# Side-chain replacements in a minibinder for a KTSC domain-containing protein

The starting design is an 88-residue minibinder that lays its fourth strand alongside a strand of its target, a KTSC domain-containing protein from Pseudomonadota. Nothing here is measured in a laboratory: structures and outcomes alike are computed predictions.

Target sequence: MATVEKSRWQAATELLSREIHGQPARLEVASLRIGDQIEAEWSPLRGITYDPKDDLFEFQFEDVDHLVRHPRTFAVREREGLADSLAVVDDEGAEHIVQFREPFPLPPTPV

Starting design: RPPPASRREPVGVRVTPLSARETEYVWATRGAEGWFALVTVLQRRRPSGSERYRVEIFAADAAEVARLNPVTPAIRARLREIREIQVR

Backbone model:
């Protein structure tokens, strides 16, 4: 997992959204408390956003917006130069994990 | 035929009409020992007639879940419909 510095989250999510392109994705939420919860099972993911004003990370599926308030970390997993998943950990310690059906090249880190 | 729903059955629910176009659903599913997942869904009906959902999930303990209402068969069917949209 390659973590993204919080000051870069808004720009990084904008770049990632261009690569995601409405592809199917699976969203899972897990922690020691809630166990494993499946929130999307290969549904079209139109994009992701981070709103720094509200401190809100959002996964924008076709008919459902999945909201994560007060996210602590945001990381992208890369395998052989392709982003295949990402994770956001919230302030309750729950991990929100997205898996992509179609892994894509990781966008350049904004400077 | 609907796809397989959540692995966990709802164990409590609260439905709150917020406005003519908005309804809040809160339900719990069993989590780890002593814990539950509390799912909050804001259903908003657009002028077009289509529905949009905003979903958050939190950890809850048994005391919080005890304040929820029992899940009747009619409510269970409604929650299943909402869940299908989330996994569609």
């Amino acid at each position: 997992m390659a973590t993204v510095e919080k000051s870069r989250w808004q720009a990084a999510t904008e770049l990632l959204s261009r690569e995601i392109h409405g592809q199917p994705a699976r969203l899972e939420v897990a922690s020691l408390r809630i166990g494993d919860q499946i929130e999307a099972e290969w549904s079209p993911l139109r994009g992701i956003t981070y709103d720094p004003k509200d401190d809100l990370f959002e996964f924008q599926f076709e008919d459902v917006d999945h909201l994560v308030r007060h996210p602590r970390t945001f990381a992208v997993r890369e395998r052989e130069g392709l982003a295949d998943s990402l994770a956001v950990v919230d302030d309750e310690g729950a991990e929100h994990i997205v898996q992509f059906r179609e892994p894509f090249p990781l966008p350049p880190t904004p400077v | 035929r609907p796809p397989p729903a959540s692995r966990r059955e709802p164990v409590g629910v609260r439905v709150t009409p917020l406005s003519a176009r908005e309804t809040e659903y809160v339900w719990a599913t069993r989590g780890a020992e002593g814990w539950f997942a509390l799912v909050t869904v804001l259903q908003r009906r657009r002028p077009s007639g289509s529905e949009r959902y905003r979903v958050e999930i939190f950890a809850a303990d048994a005391a919080e879940v005890a304040r929820l209402n029992p899940v009747t068969p009619a409510i269970r069917a409604r929650l299943r419909e909402i869940r299908e949209i989330q996994v569609r």

The binder's Tyr53 and Val55 pair the strands through backbone hydrogen bonds to target Asp63, Asp65 and Leu67. Beside them, binder Arg52 and Arg54 meet acidic side chains, and binder Ile57 rests against target Val29 and Gln37. The binder's second and third strands cover the region around target Arg33, while its second helix reaches target Ile38 and Glu39.

Every replacement is made in the binder, on the best design so far, called the current lead.

## Arg52Gly

How does Arg52Gly affect recognition of the target? Predicted recognition suffers greatly. In the starting design, the arginine forms a salt bridge with target Asp65, lies against Asp63 and hydrogen-bonds to the backbone of Phe61 and Glu62. The glycine design cannot be placed reliably, so its contacts are unknown. Losing the side chain and loosening the pairing strand may both contribute.

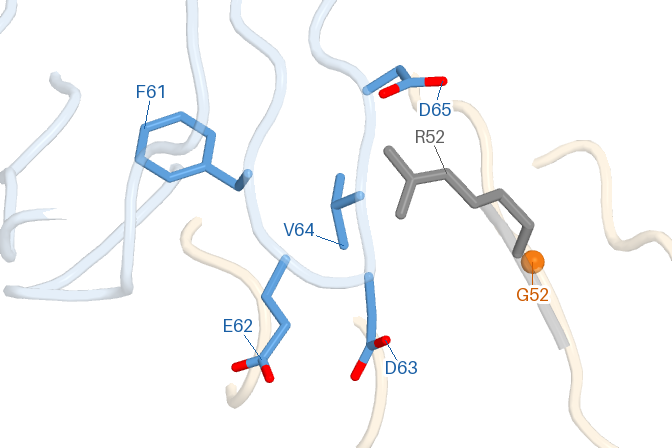
Arg52Gly laid onto the earlier pose, with the old side chain gray, the new residue orange and target Phe61 through Asp65 blue. Throughout, dashed lines are the polar contacts of just the one model drawn; the text counts only contacts that most of the models share.

## Phe58Arg

Would the Phe58Arg design bind better or worse than the current lead? Better, by prediction, and it becomes the current lead. The phenylalanine sits against target Glu92, whereas the arginine only grazes Glu92 and Ile34. A positive charge may suit this acidic neighbourhood, but no salt bridge appears, and the contacts do not explain the gain.

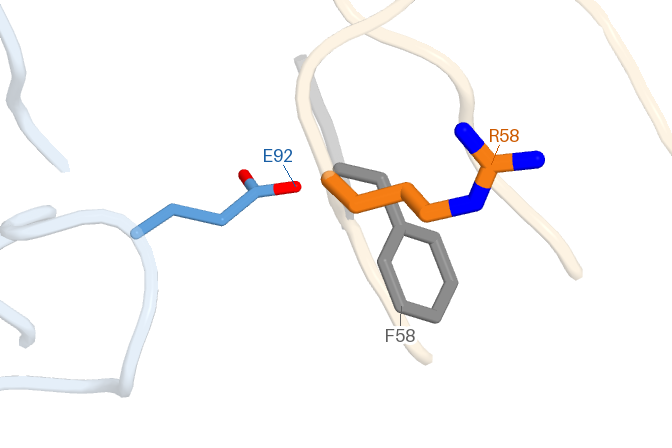
Phe58Arg beside target Glu92.

## Trp35Leu and Tyr53Leu

Does the design with Trp35Leu and Tyr53Leu bind less well than the current lead? No, it is expected to bind just as well, and the lead is unchanged. Binder Leu35 touches target Arg33 as the tryptophan does, and binder Leu53 keeps the strand pairing and the contact with target Val64. Binder Ala5 leaves target Gln37 at no evident cost. Neither aromatic ring seems essential.

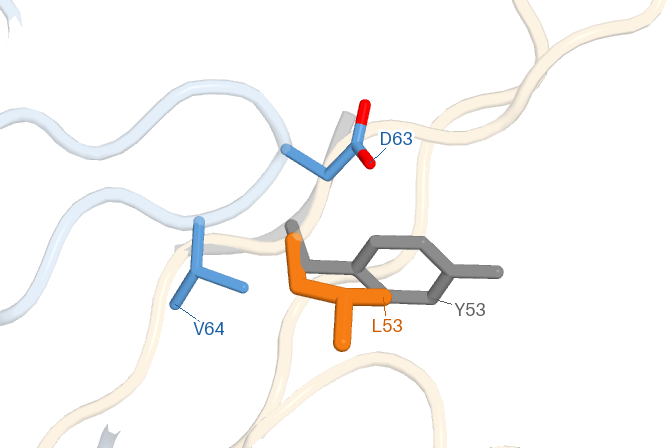
Tyr53Leu, from the design with Trp35Leu, beside target Asp63 and Val64.

## Tyr53Leu

What does Tyr53Leu alone do to the strength of the complex? Nothing notable is predicted, so the current lead stays. Both residues hydrogen-bond to the backbone of target Asp63 and Asp65 and lean on Val64. Those bonds need no particular side chain, and leucine apparently offers enough nonpolar surface for the valine.

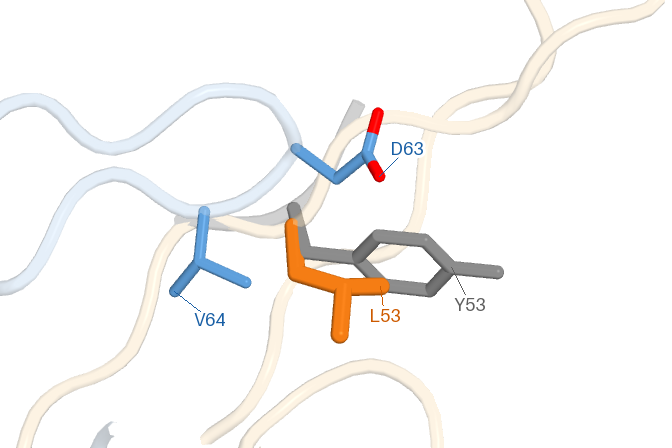
Tyr53Leu beside target Asp63 and Val64.

## Arg7Leu and Tyr53Leu

What is the effect of Arg7Leu with Tyr53Leu on recognition? Computed recognition looks essentially the same, and the pair is not kept. Binder position 7 lies in a loop and makes no lasting target contact as either residue, while binder Leu53 again preserves the tyrosine's interactions.

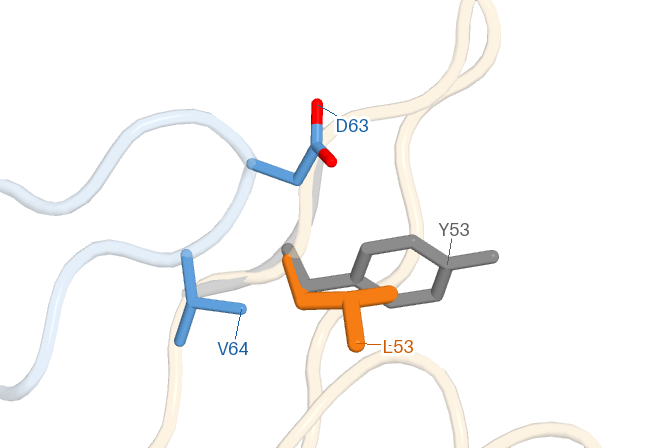
Tyr53Leu, from the design with Arg7Leu, beside target Asp63 and Val64.

## Val39Arg and Tyr53Leu

Would Val39Arg with Tyr53Leu bind better or worse than the current lead? It is predicted to bind better, and both replacements join Phe58Arg in the new lead. In the binder's third strand, Val39 has no stable hold on the target, but arginine reaches out to hydrogen-bond with target Gln37 and form a salt bridge with target Glu39. Since Tyr53Leu keeps the same contacts and is neutral alone, the arginine probably supplies the gain.

Elsewhere, binder Arg46 gains a salt bridge with target Asp63, and binder Val87 settles against target Ile38 and Glu39. Binder Arg52 lets go of target Phe61, Glu62 and Asp63.

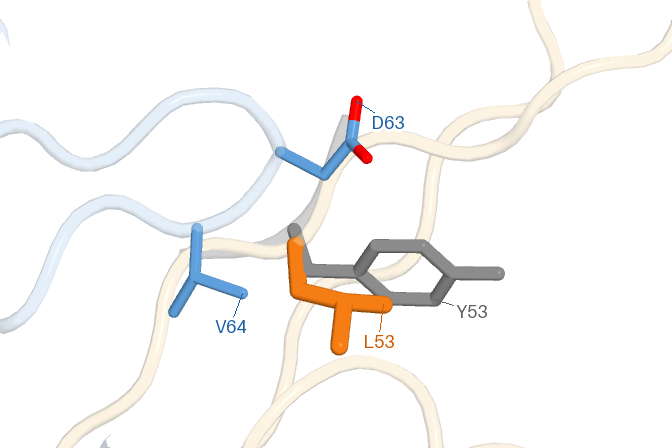
Tyr53Leu, from the design with Val39Arg, beside target Asp63 and Val64.

## Leu53Lys

Does the Leu53Lys design bind less well than the current lead? Yes, far less well in the prediction. Lysine retains the backbone bonds and the contact with target Val64, yet the binder shifts. Its Trp35, Ala37 and Arg39 lose their contacts with target Arg33, Ile34 and Gln37, respectively. A charge may be poorly accommodated beside the nonpolar valine, where tyrosine and leucine both fit.

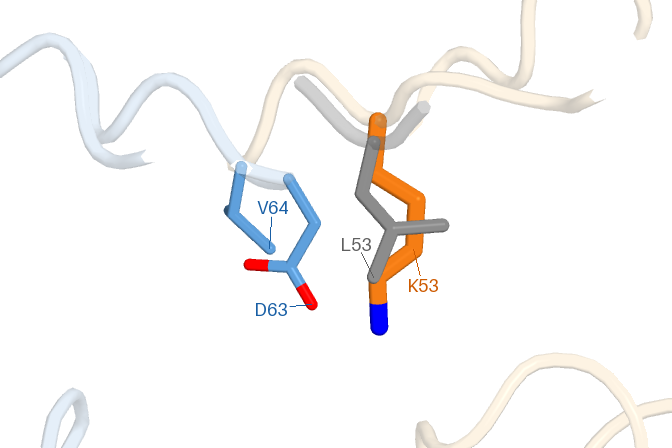
Leu53Lys beside target Asp63 and Val64.

## Thr29Tyr and Ala32Asp

What do Thr29Tyr and Ala32Asp do to the strength of the complex? They weaken the modelled complex and are dropped. Binder position 29 loses a faint contact with target Gln37. Binder Asp32 keeps the backbone bond to target Arg33 but rests on Gly35 instead, and the third strand loses the same contacts as with Leu53Lys. Added negative charge may be unwelcome on this acidic target, though neither replacement is tested alone.

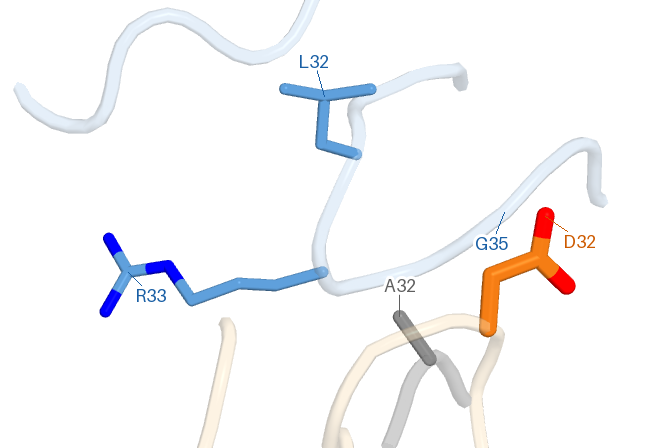
Ala32Asp with target Leu32, Arg33 and Gly35.

## Ala5Thr and Arg54Tyr

How do Ala5Thr and Arg54Tyr change recognition of the target? Recognition is predicted to suffer, so the current lead stands. Binder Arg54 forms salt bridges with target Glu58 and Asp65 and lies along Leu67, while tyrosine merely rests on Asp65. Binder Thr5 also lacks the alanine's contact with target Gly35. Lost charge pairing is a plausible cause, but the two effects cannot be separated.

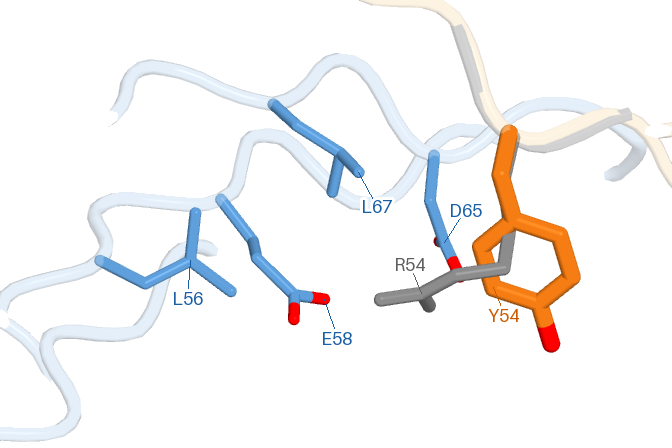
Arg54Tyr with target Leu56, Glu58, Asp65 and Leu67.

## Ile57Ser

Would the Ile57Ser design bind better or worse than the current lead? Worse, as computed, so isoleucine stays. Its branched hydrocarbon fits against target Val29, Ile34 and Gln37, whereas the small, polar serine only brushes target Ile34 and Glu39. This probably leaves a nonpolar patch poorly covered. The binder's second helix also loses contacts with target Ile38.

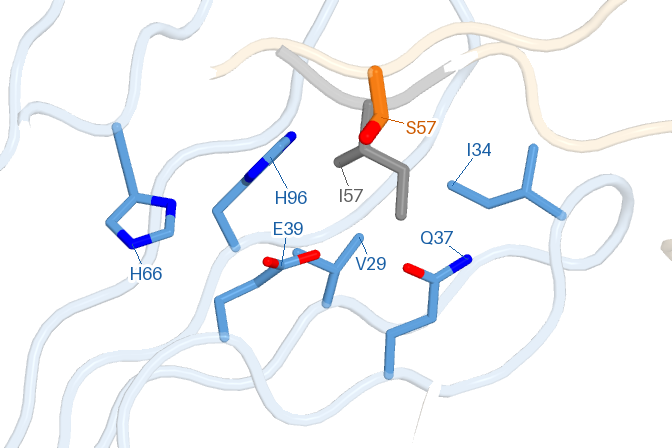
Ile57Ser among target Val29, Ile34, Gln37 and Glu39.

## Arg54Thr and Arg58Val

Does the design with Arg54Thr and Arg58Val bind less well than the current lead? Yes, its predicted binding is far weaker, and it is set aside. Threonine still touches target Leu67 but cannot replace the salt bridges to Glu58 and Asp65. Valine gives up the light contacts with target Ile34 and Glu92. The binder moves and sheds third-strand contacts, perhaps because two positive charges leave an acidic surface at once.

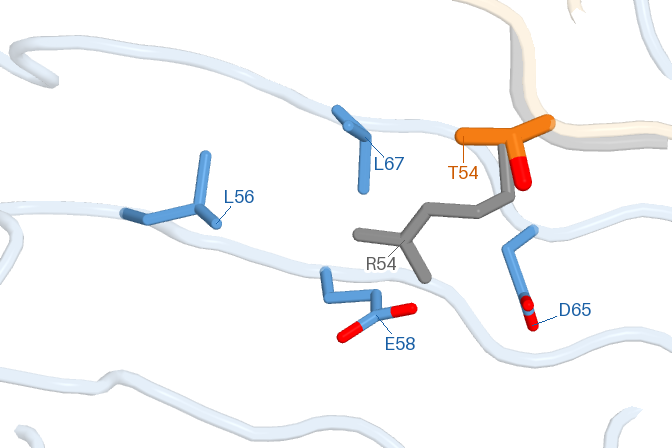
Arg54Thr with target Leu56, Glu58, Asp65 and Leu67.

## Val55Trp and Ile85Phe

What happens to the strength of the complex with Val55Trp and Ile85Phe? It is expected to fall, and neither is kept. Tryptophan preserves the strand pairing but trades the valine's packing against target Val64 for a hydrogen bond to target Glu39. In the helix, phenylalanine presses on target Asp63, which isoleucine only skims. Either larger side chain may crowd a closely fitted region.

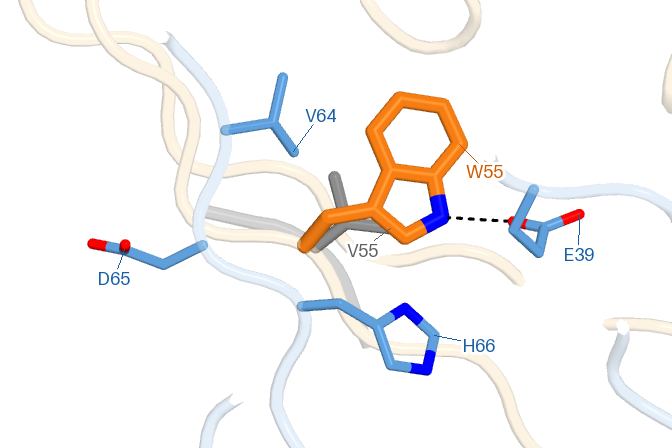
Val55Trp with target Glu39, Val64, Asp65 and His66.

## Ile57His

What effect does Ile57His have on recognition? Modelled recognition suffers, leaving the current lead in place. Histidine touches and hydrogen-bonds to target Glu39, but abandons the isoleucine's contacts with Val29, Ile34 and Gln37. Together with the serine result, this suggests that nonpolar packing matters more here than an added polar bond.

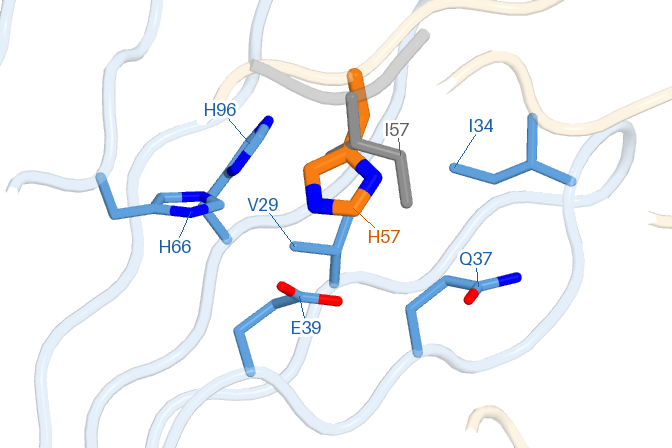
Ile57His among target Val29, Ile34, Gln37 and Glu39.

## Arg46Pro and Arg83Pro

Would Arg46Pro with Arg83Pro bind better or worse than the current lead? The prediction is worse, so both arginines remain. Binder Arg46 pairs with target Asp63, and binder Arg83 engages target Glu39 and the backbone of Ile38. Neither proline holds a target contact. Proline also lacks the amide hydrogen that strands and helices rely on, so local distortion at either site may add to the loss.

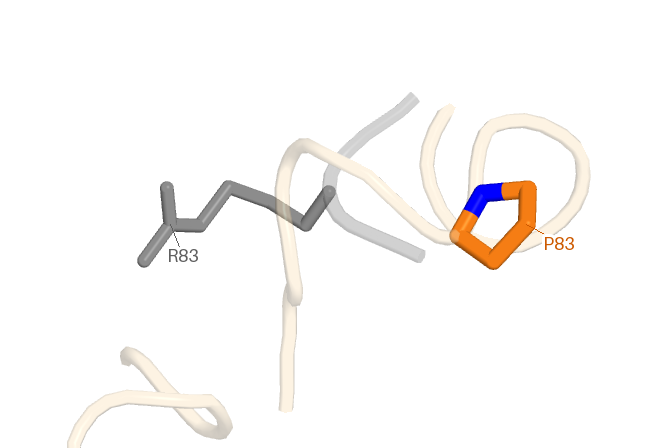
Arg83Pro, with the old binder laid onto the new pose and no target residue near enough to draw.

## Trp35Tyr

Does the Trp35Tyr design bind less well than the current lead? No, about as well by prediction, and the lead stays as it is. Tyrosine lies against target Arg33 just as tryptophan does. Leucine also keeps this contact, so the position seems to accept various bulky side chains.

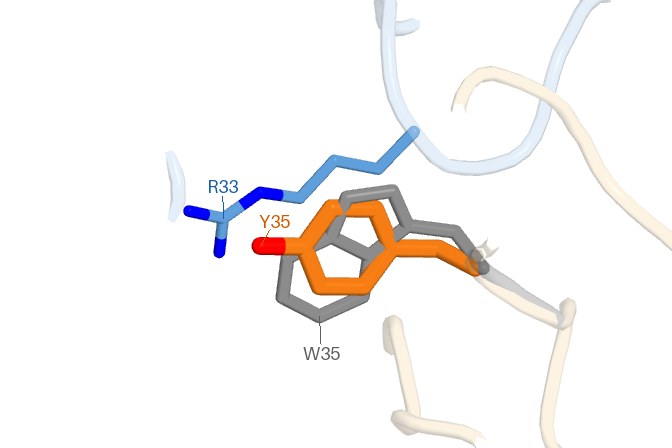
Trp35Tyr beside target Arg33.

## Arg46His and Leu53Phe

What do Arg46His and Leu53Phe do to the strength of the complex? Computed strength hardly changes, and the pair is not adopted. Histidine loses the salt bridge to target Asp63, while phenylalanine maintains the strand pairing and the contact with target Val64. That salt bridge therefore looks dispensable, unless the phenylalanine compensates for it.

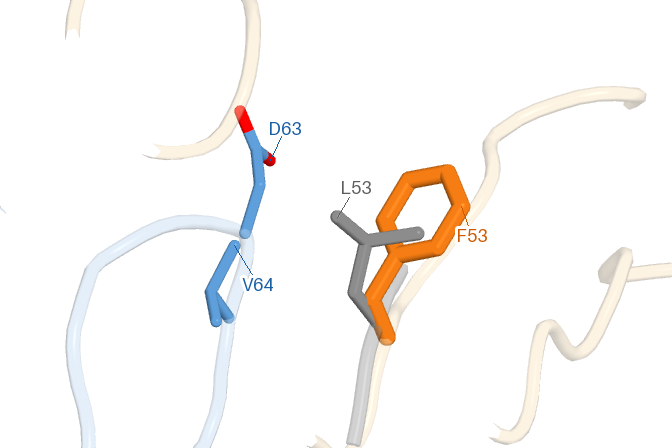
Leu53Phe beside target Asp63 and Val64.

## Arg39Gly and Arg54Val

How does recognition respond to Arg39Gly and Arg54Val? It is predicted to suffer, and both are discarded. Glycine removes the bonds to target Gln37 and Glu39. Valine stays against target Leu67 but loses the salt bridges to Glu58 and Asp65, and binder Arg83 also disengages. The result fits a need for charge pairing, without showing which site matters more.

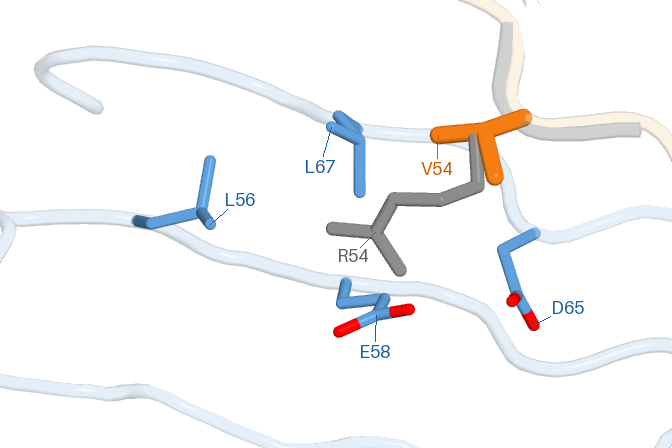
Arg54Val with target Leu56, Glu58, Asp65 and Leu67.

## Arg46Gly and Arg58Lys

Would Arg46Gly with Arg58Lys bind better or worse than the current lead? It is expected to bind worse and is not carried forward. Lysine gains a salt bridge with target Asp91 and closer contact with Glu92, while glycine loses the bridge to target Asp63. Binder Trp35, Ala37 and Arg39 lose contacts too. Since histidine is tolerated at position 46, glycine's flexibility may matter more than the missing charge, though the lysine could also be responsible.

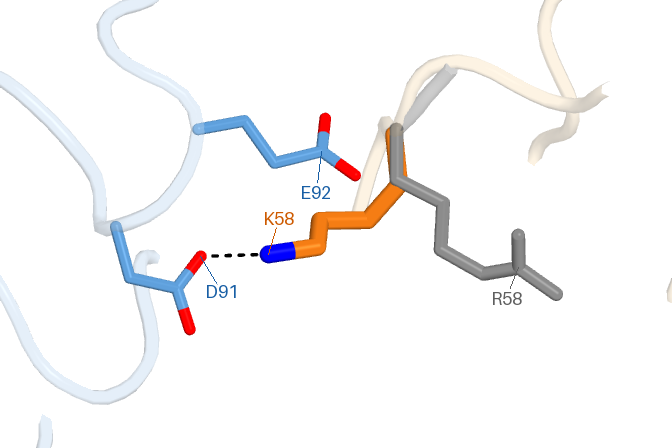
Arg58Lys with target Asp91 and Glu92.

## What this target wants from a binder

The best design overall carries Val39Arg, Tyr53Leu and Phe58Arg. Its interface is confidently modelled, and it is predicted to bind far better than the starting design.

Final design: RPPPASRREPVGVRVTPLSARETEYVWATRGAEGWFALRTVLQRRRPSGSERLRVEIRAADAAEVARLNPVTPAIRARLREIREIQVR

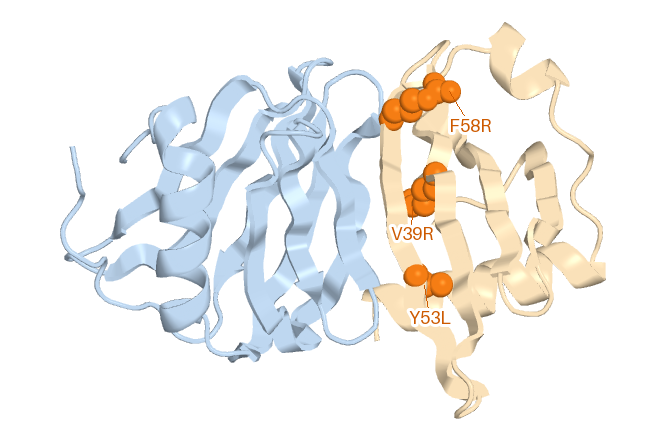
The final complex, with the target pale blue, the binder pale orange and the Val39Arg, Tyr53Leu and Phe58Arg side chains as orange spheres.

The predictions favor a binder strand paired with the backbone of target Asp63, Asp65 and Leu67, supported by nonpolar packing. Leucine, tyrosine or phenylalanine at binder position 53 and valine at 55 cover target Val64, while isoleucine at 57 covers target Val29 and Ile34. Binder position 35 accepts tryptophan, tyrosine or leucine against target Arg33.

Around this core they favor arginine: at binder positions 52 and 54 for target Asp65 and Glu58, and at 39, perhaps also 83, for target Glu39. Arginine is preferred to phenylalanine at 58 as well, despite little direct contact.

They disfavor glycine at binder position 52, lysine at 53 and polar residues at 57. On the less certain evidence of paired replacements, they also argue against removing the charge at 54, adding an acid at 32, adding bulk at 55 and 85, or putting glycine or proline into the strands and helix that meet the target.